The target is a bacterial ArsR/SmtB family transcription factor.

Target sequence: MVEQLNDLDATFGALSDPSRRAMLAELTLGERSVSDLAAPLSMSLAGASKHVQVLERAGLVRRRKHGRQQMIALDAARLKRAHDWLDKYRVFWSSAHYALEQALKEEKSDEHGRSA

Starting binder: SAALALRYKLDAAKSLQEAEDIKNDHVAELRRQLRESGDSEERKRLIRDIKAAPLVFLINKVAFLAAEMNQ

A model of the two together, with the target as the first chain:
């Protein structure tokens, strides 16, 4: 239990950065080299490499050699564990929040909450 | 990519319900495109994008829940 929470801290830290989330989104489409990740995100190779190291230390990606090239692949198992833990706790208390939020939306004028 | 476009929309969502609706609408549109597509490369891309959408949503949901726990 305590060890699982420490793993979750690394995962949460890694996911707090929008650039790292964008990298993970690209990896949902398949394995990528670091340079393949850098290009669509308008990121230097060095910057992309540092972000990949953070993701790797958190267990969210794995490196795999393909010939002389290193490919980065998503490791969804760590992500799923984090989700399952948080979802258990969120269901416990969040249903009251959602009920209140829905009631407030229903009573609000549309001008404040429904702009496109 | 479709995955990056979905991620962008999910980052703007203000609630988990809104994010889930966005993901479901995204998948529904991709499935509509797949039903009408005859081009084999386009079909492969659409299938890949449909399979990726739940994972993009999962990334967003974990980040969202983690941010809520820190409040």

Every structure and outcome here comes from computer prediction, judged at the binding interface, and none has been measured.

## Trial 1: K61E/A66V

The binder's K61 hydrogen-bonds to and rests against the target's H83, while A66 touches the target's F12. When K61E/A66V is modeled, the complex is strongly destabilized, and the starting design remains the incumbent.

The variant has no reliable predicted pose. Reversing the charge near the target's D87 could be costly, as could crowding F12 with a branched side chain, but the two effects can't be separated.

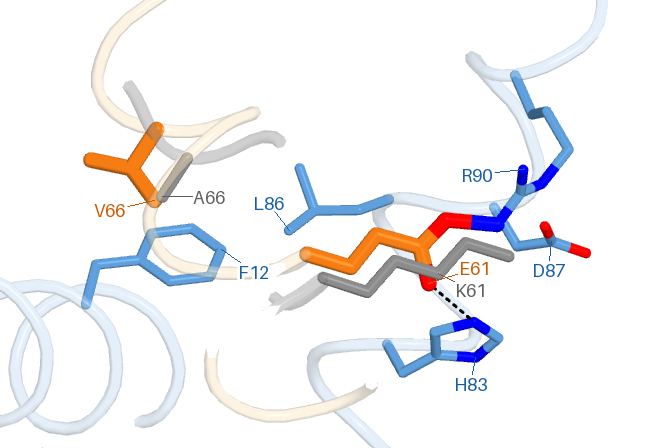
K61E/A66V near the target's F12, H83 and D87, with old side chains in gray, new ones in orange and target residues in blue. Throughout, dashed lines are the polar contacts of just the one model drawn; the discussion ignores those that don't recur across predictions.

## Trial 2: L55I

L55, in the binder's third helix, leans on the target's T28. Evaluated for binding, L55I is predicted to hurt badly.

Isoleucine still reaches T28, but farther along the helix, L65 trades the target's R90 for W93, and E68 loses its salt bridge to R90. Branching closer to the backbone may shift how the helix sits.

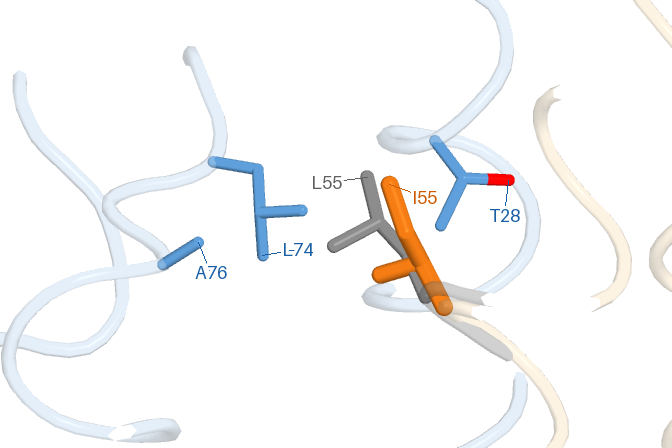
L55I beside the target's T28, L74 and A76.

## Trial 3: K61Q/E68Q

This pair removes the charges from the binder's K61, which hydrogen-bonds to the target's H83, and E68, which pairs with R90. Once K61Q/E68Q is introduced, the predicted interaction weakens sharply.

The binder can't be placed with confidence. Glutamine can hydrogen-bond but can't form a salt bridge, so charge may matter at either position.

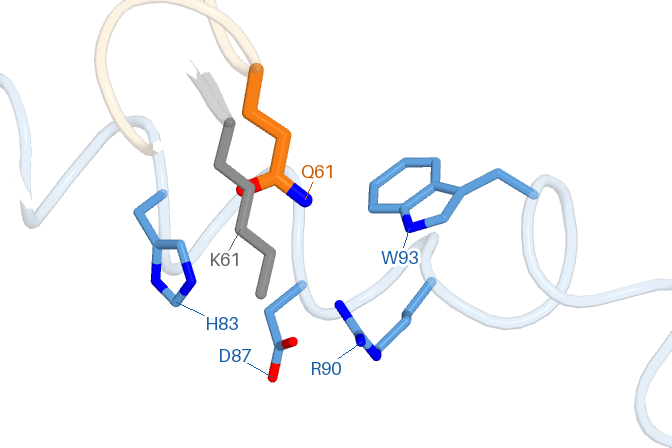
K61Q with the target's H83, D87 and R90.

## Trial 4: R48F/A52R

Early in the third helix, R48 lies against the target's L29 and A52 against T28. Variant R48F/A52R shows a large loss in predicted affinity.

No dependable pose emerges. Both swaps add bulk close to the target, and an arginine may not fit where alanine sat, though neither is tested alone.

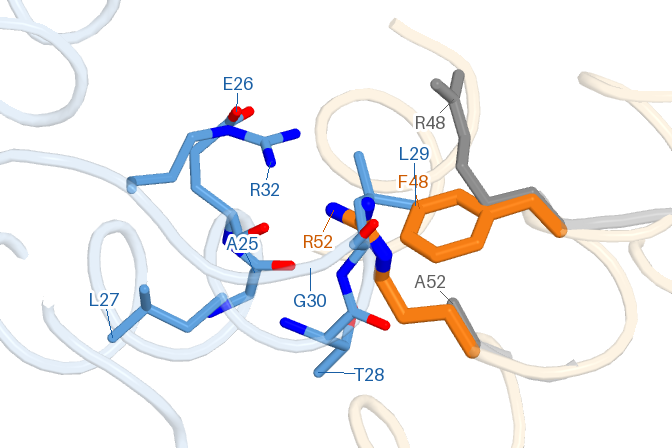
R48F/A52R laid onto the incumbent's pose, near the target's T28 and L29.

## Trial 5: A63Y/L65F

The binder's A63 only grazes the target's L15 and R21, while L65 sits against L86 and R90. Carrying A63Y/L65F, the binder falls far short of the incumbent in predicted binding.

The model leaves its placement uncertain. A light contact doesn't guarantee spare room, and either rigid ring could be holding the helix off the surface.

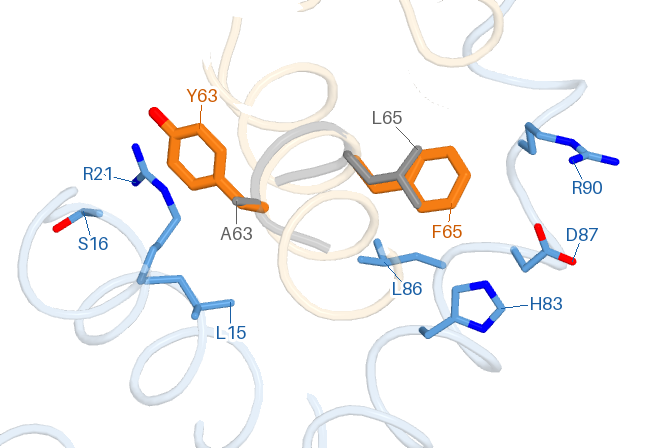
A63Y/L65F among the target's L15, R21, L86 and R90.

## Trial 6: L4F/R7W

In the binder's first helix, L4 touches the target's A22, E26 and L41, and R7 lies across R21, A22 and A25. Swap in L4F/R7W and the design ends up a weaker predicted binder.

F4 keeps A22 and E26 but exchanges L41 for P40, while W7 adds P18 to the old partners. The rings reach new surface, but perhaps fit less snugly.

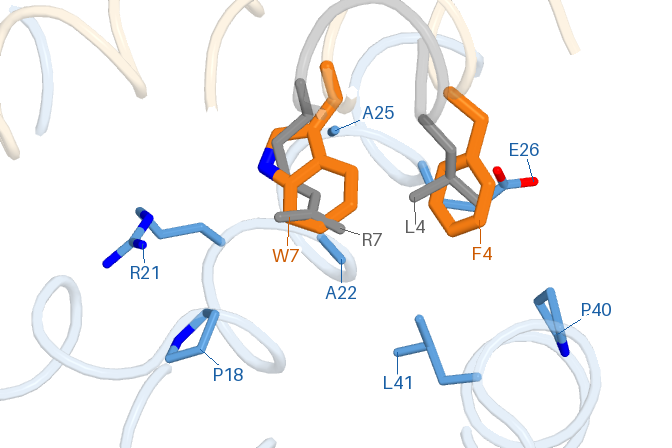
L4F/R7W against the target's P18, A22, E26, P40 and L41.

## Trial 7: I59L/V62K

Midway along the third helix, I59 meets the target's R21 and L24, and V62 nestles among L15, L79 and H83. When I59L/V62K is modeled, the complex loses much of its stability.

There is no trustworthy pose to inspect. Lysine is the likelier problem, since burying a charge among leucines is expensive, but I59L could contribute.

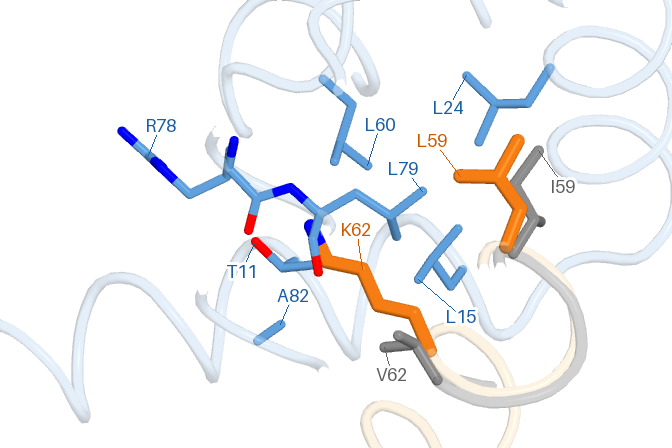
I59L/V62K laid onto the incumbent's pose, near the target's L15, L24 and L79.

## Trial 8: L65Y

This swap puts a tyrosine where the binder's L65 contacts the target's L86 and R90. Binding is evaluated for L65Y, and the prediction is a steep drop.

Y65 keeps both partners and hydrogen-bonds to the target's D87, while the binder's M69 picks up W93. However, I59 loses R21 and E68 loses its salt bridge to R90. The ring probably disturbs the helix's fit by more than a hydrogen bond can repay.

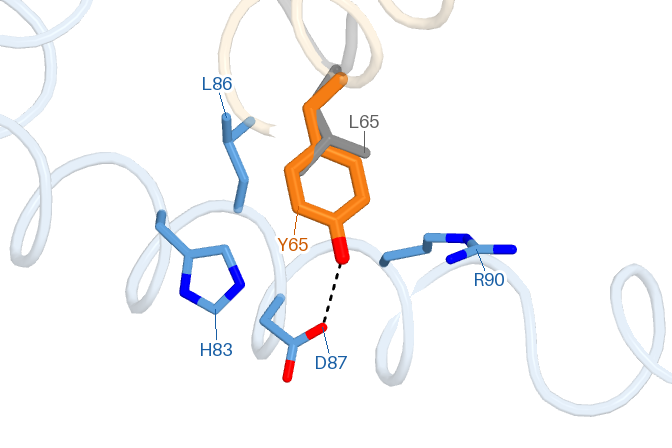
L65Y with the target's L86, D87 and R90.

## Trial 9: A3G/R48G

The binder's A3 touches the target's A25 and L29, and R48 also meets L29. With A3G/R48G introduced, the modeled interaction becomes much weaker.

The prediction can't settle on a bound arrangement. Glycine removes the side chains covering L29 and tends to loosen helices, so both packing and folding may suffer.

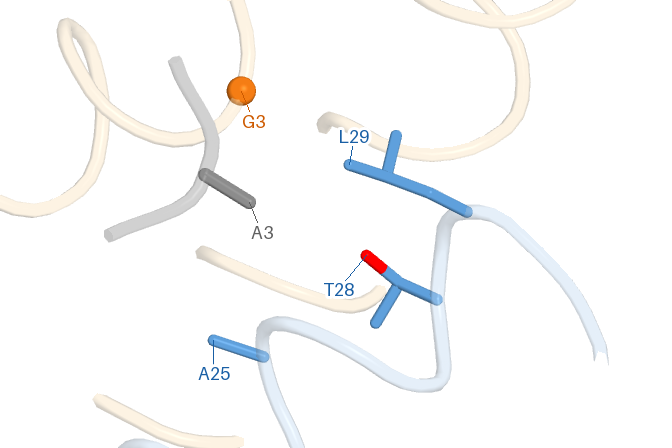
A3G facing the target's A25, T28 and L29.

## Trial 10: A3L

Here the binder's A3, next to the target's A25 and L29, grows into a leucine. Variant A3L registers a loss in computed affinity.

L3 keeps those contacts and adds E26, but its neighbors pay: S1 loses its hydrogen bond to E26, and L4 comes away from A22 and E26. The longer side chain seems to displace the start of the helix.

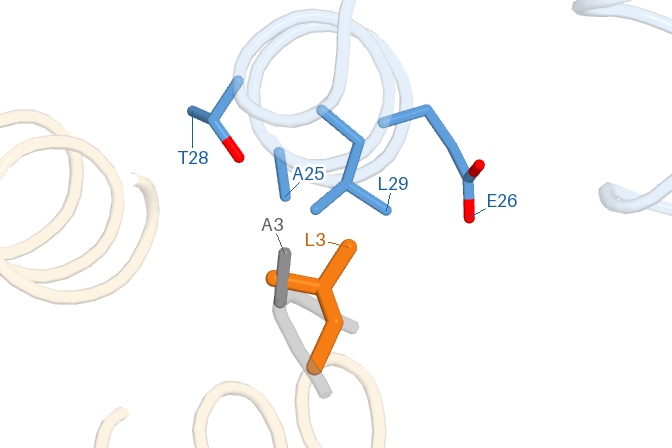
A3L with the target's A25, E26 and L29.

## Trial 11: L58V/L65Y

The binder's L58 rests on the target's L79 and H83, and L65 on L86 and R90. This binder, carrying L58V/L65Y, is predicted to underperform the incumbent by a wide margin.

V58 keeps its partners, but Y65 touches L86 and W93, V62 moves from L79 to L86, and E68's salt bridge disappears. L65Y was already costly alone, and shortening residue 58 doesn't rescue it.

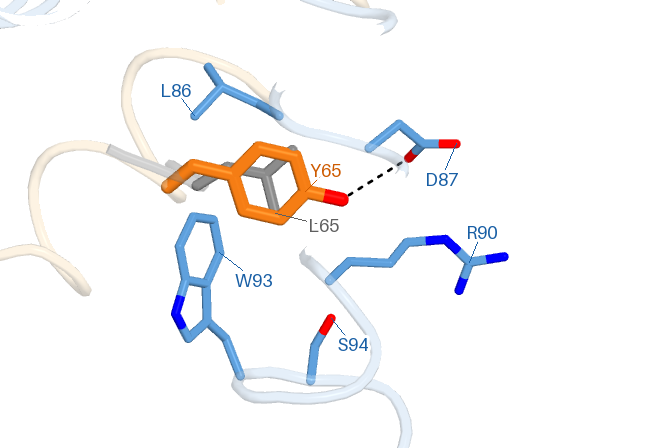
L65Y near the target's L86, R90 and W93.

## Trial 12: A3P

Proline replaces the binder's A3, which contacts the target's A25 and L29. Swap in A3P and the result is a stronger predicted binder, which becomes the incumbent.

P3 touches the same residues, so the contacts don't explain the gain. Proline is compact and often suits the first turn of a helix, where it may steady the backbone without pushing its neighbors away.

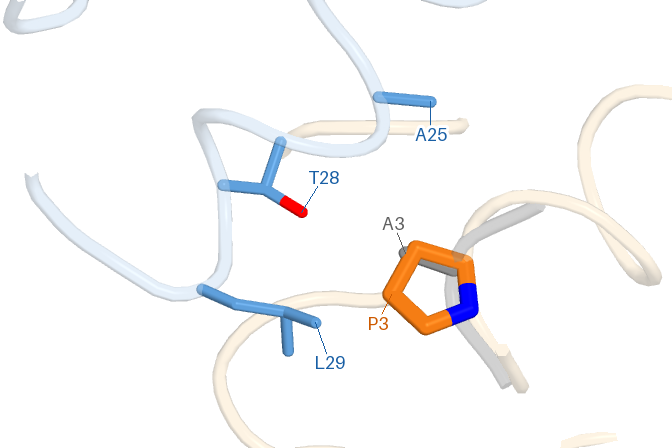
A3P beside the target's A25, T28 and L29.

## Trial 13: A19M

A19, in the binder's second helix, has no lasting contact with the target. When A19M is modeled on the A3P incumbent, the complex is stabilized, and this swap is carried forward too.

M19 also stays off the target, and the only contact change is that L65 leaves the target's R90. An effect on the binder's own packing is possible, but the interface offers no explanation.

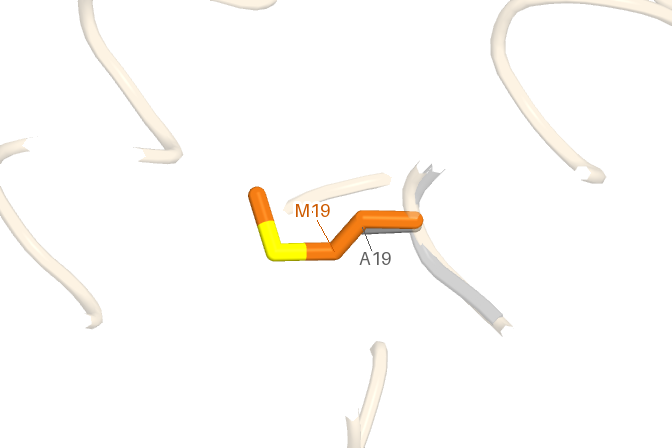
A19M, with no target residue close enough to draw.

## Trial 14: R48N

The binder's R48 lies against the target's L29. Evaluated for binding, R48N is predicted neither to help nor to hurt appreciably, so arginine stays.

N48 only brushes L29, which suggests that this contact and the charge contribute little. The losses in trials 4 and 9 may therefore reflect the accompanying swaps, or problems specific to phenylalanine and glycine.

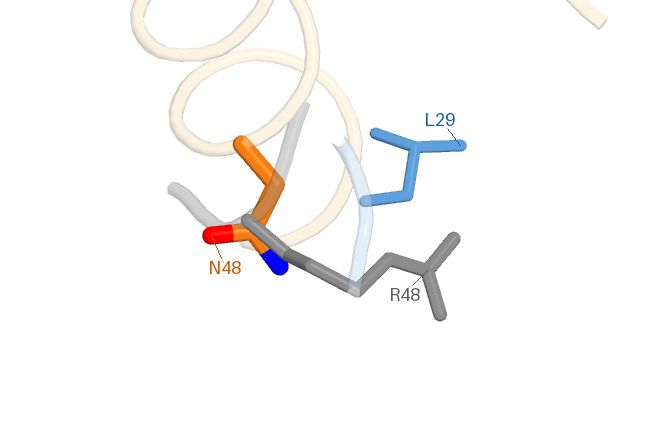
R48N next to the target's L29.

## Trial 15: A2V/V62T

The binder's A2 makes no consistent target contact, while the incumbent's V62 touches F12, L15, L79 and H83. Once A2V/V62T is introduced, the predicted interaction persists about as before, and neither swap is kept.

V2 remains off the interface. T62 trades F12 for A82, while the binder's L58 gains K80 and L65 gains D87. Threonine has nearly valine's shape, which probably lets it fit despite its hydroxyl.

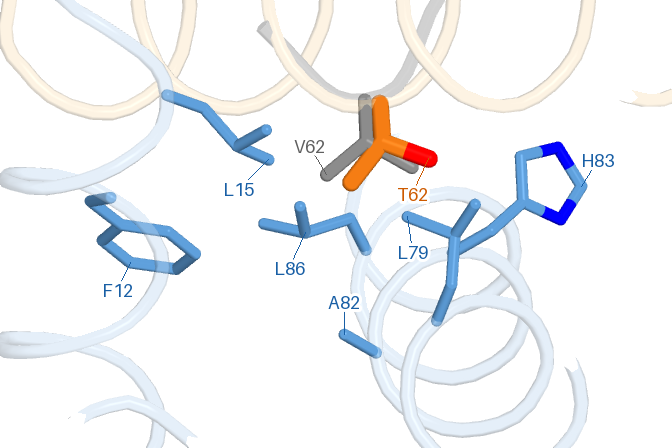
V62T among the target's F12, L15, L79, A82 and H83.

## Trial 16: R7F

The binder's R7 stretches over the target's R21, A22 and A25. Variant R7F shows essentially no change in predicted affinity and is set aside.

F7 covers the same residues. The binder's A63 gains R21, but P3 loses A25, L16 loses R90 and V62 loses F12. A ring is apparently tolerated here, though it brings no net benefit.

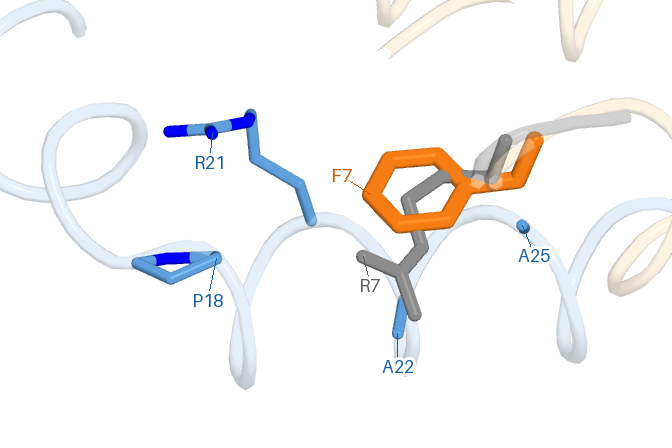
R7F over the target's R21, A22 and A25.

## Trial 17: P3M

The incumbent's P3 sits against the target's A25 and L29. The binder carrying P3M trails the incumbent in modeled binding, so proline stays.

M3 holds only L29. As with leucine here, S1 loses its hydrogen bond to E26 and L4 loses A22 and E26. The repeated pattern suggests that long side chains at this position unseat the binder's N-terminus.

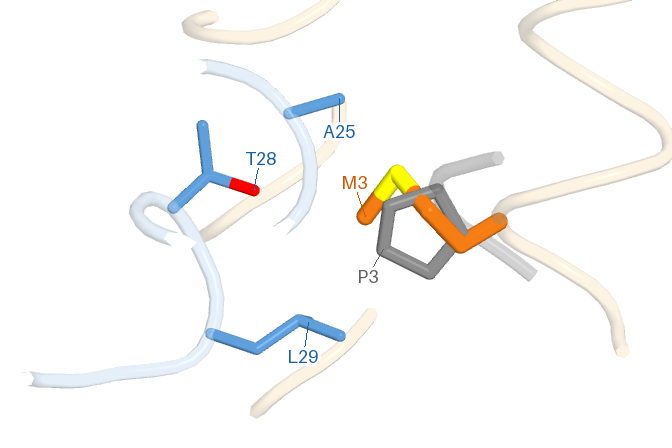
P3M near the target's A25, T28 and L29.

## Trial 18: R7S/V62T

The binder's R7 covers the target's R21, A22 and A25, and V62 contacts F12, L15, L79 and H83. Swap in R7S/V62T and the binder is predicted to hold on more tightly, making it the new incumbent.

S7 hardly reaches its old partners. T62 again exchanges F12 for A82, with L58 gaining K80 and L65 gaining D87. Removing arginine from beside the target's R21 might ease repulsion, but phenylalanine also removed that charge without a gain, so small size may matter too. Since V62T was neutral alongside A2V and R7S is never tested alone, the credit belongs to the pair.

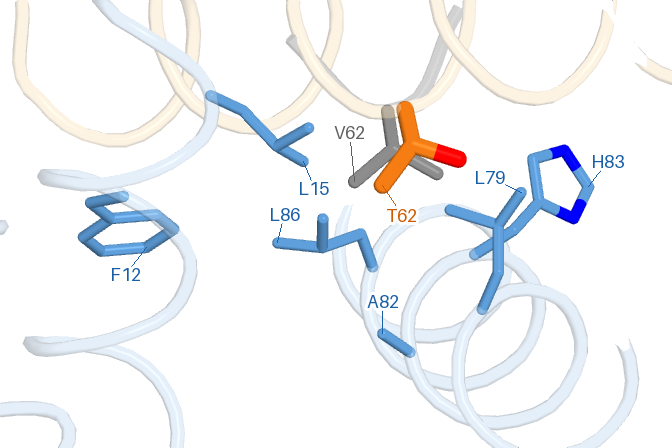
V62T with the target's L15, L79, A82 and H83.

## What this target wants

The best design overall carries A3P/R7S/A19M/V62T. It has a confidently modeled interface and is predicted to bind far better than the starting design.

Final binder: SAPLALSYKLDAAKSLQEMEDIKNDHVAELRRQLRESGDSEERKRLIRDIKAAPLVFLINKTAFLAAEMNQ

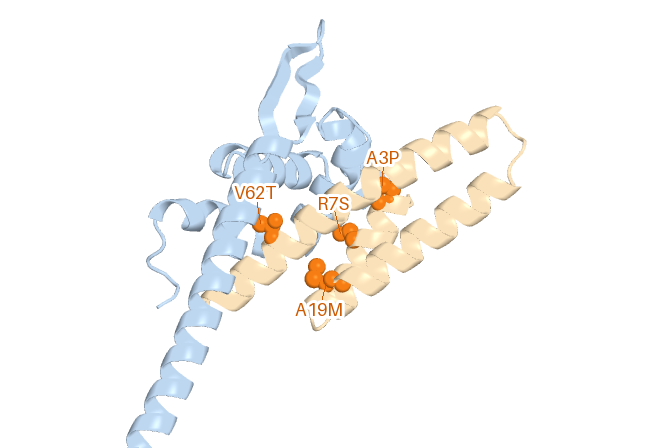
The final complex, with the target in pale blue, the binder in pale orange and side chains that differ from the start as orange spheres.

The binder's third helix carries most of the interface. A52, L55 and V56 gather around the target's T28, while L58, I59 and T62 cover the largely hydrophobic patch around L15, L24 and L79. K61 hydrogen-bonds to H83, and L65, A66 and M69 extend the contact over F12, W85, L86 and Y89.

Along this helix, the predictions favor modest, mostly nonpolar side chains: leucine over isoleucine at 55, leucine over tyrosine at 65, and valine or threonine at 62. Keeping K61 and the alanines at 52, 63 and 66 is prudent, though that evidence comes from paired swaps. Position 48 accepts asparagine, and the E68 salt bridge appears dispensable, since the final design lacks it as a steady contact.

In the first helix, the predictions favor a compact residue at 3, with proline the best tried. That leaves S1 hydrogen-bonded to the target's E26 and L4 seated on A22, E26 and L41, while D11 pairs with R21. Position 7 needs no large side chain, and serine does well there alongside T62. Away from the interface, methionine is favored at 19 for reasons that remain unclear.

The changes to avoid, by these predictions, are long side chains at 3, aromatic rings at 65 and probably a buried charge at 62. Be wary of any swap that gains a contact while pulling other residues off the target.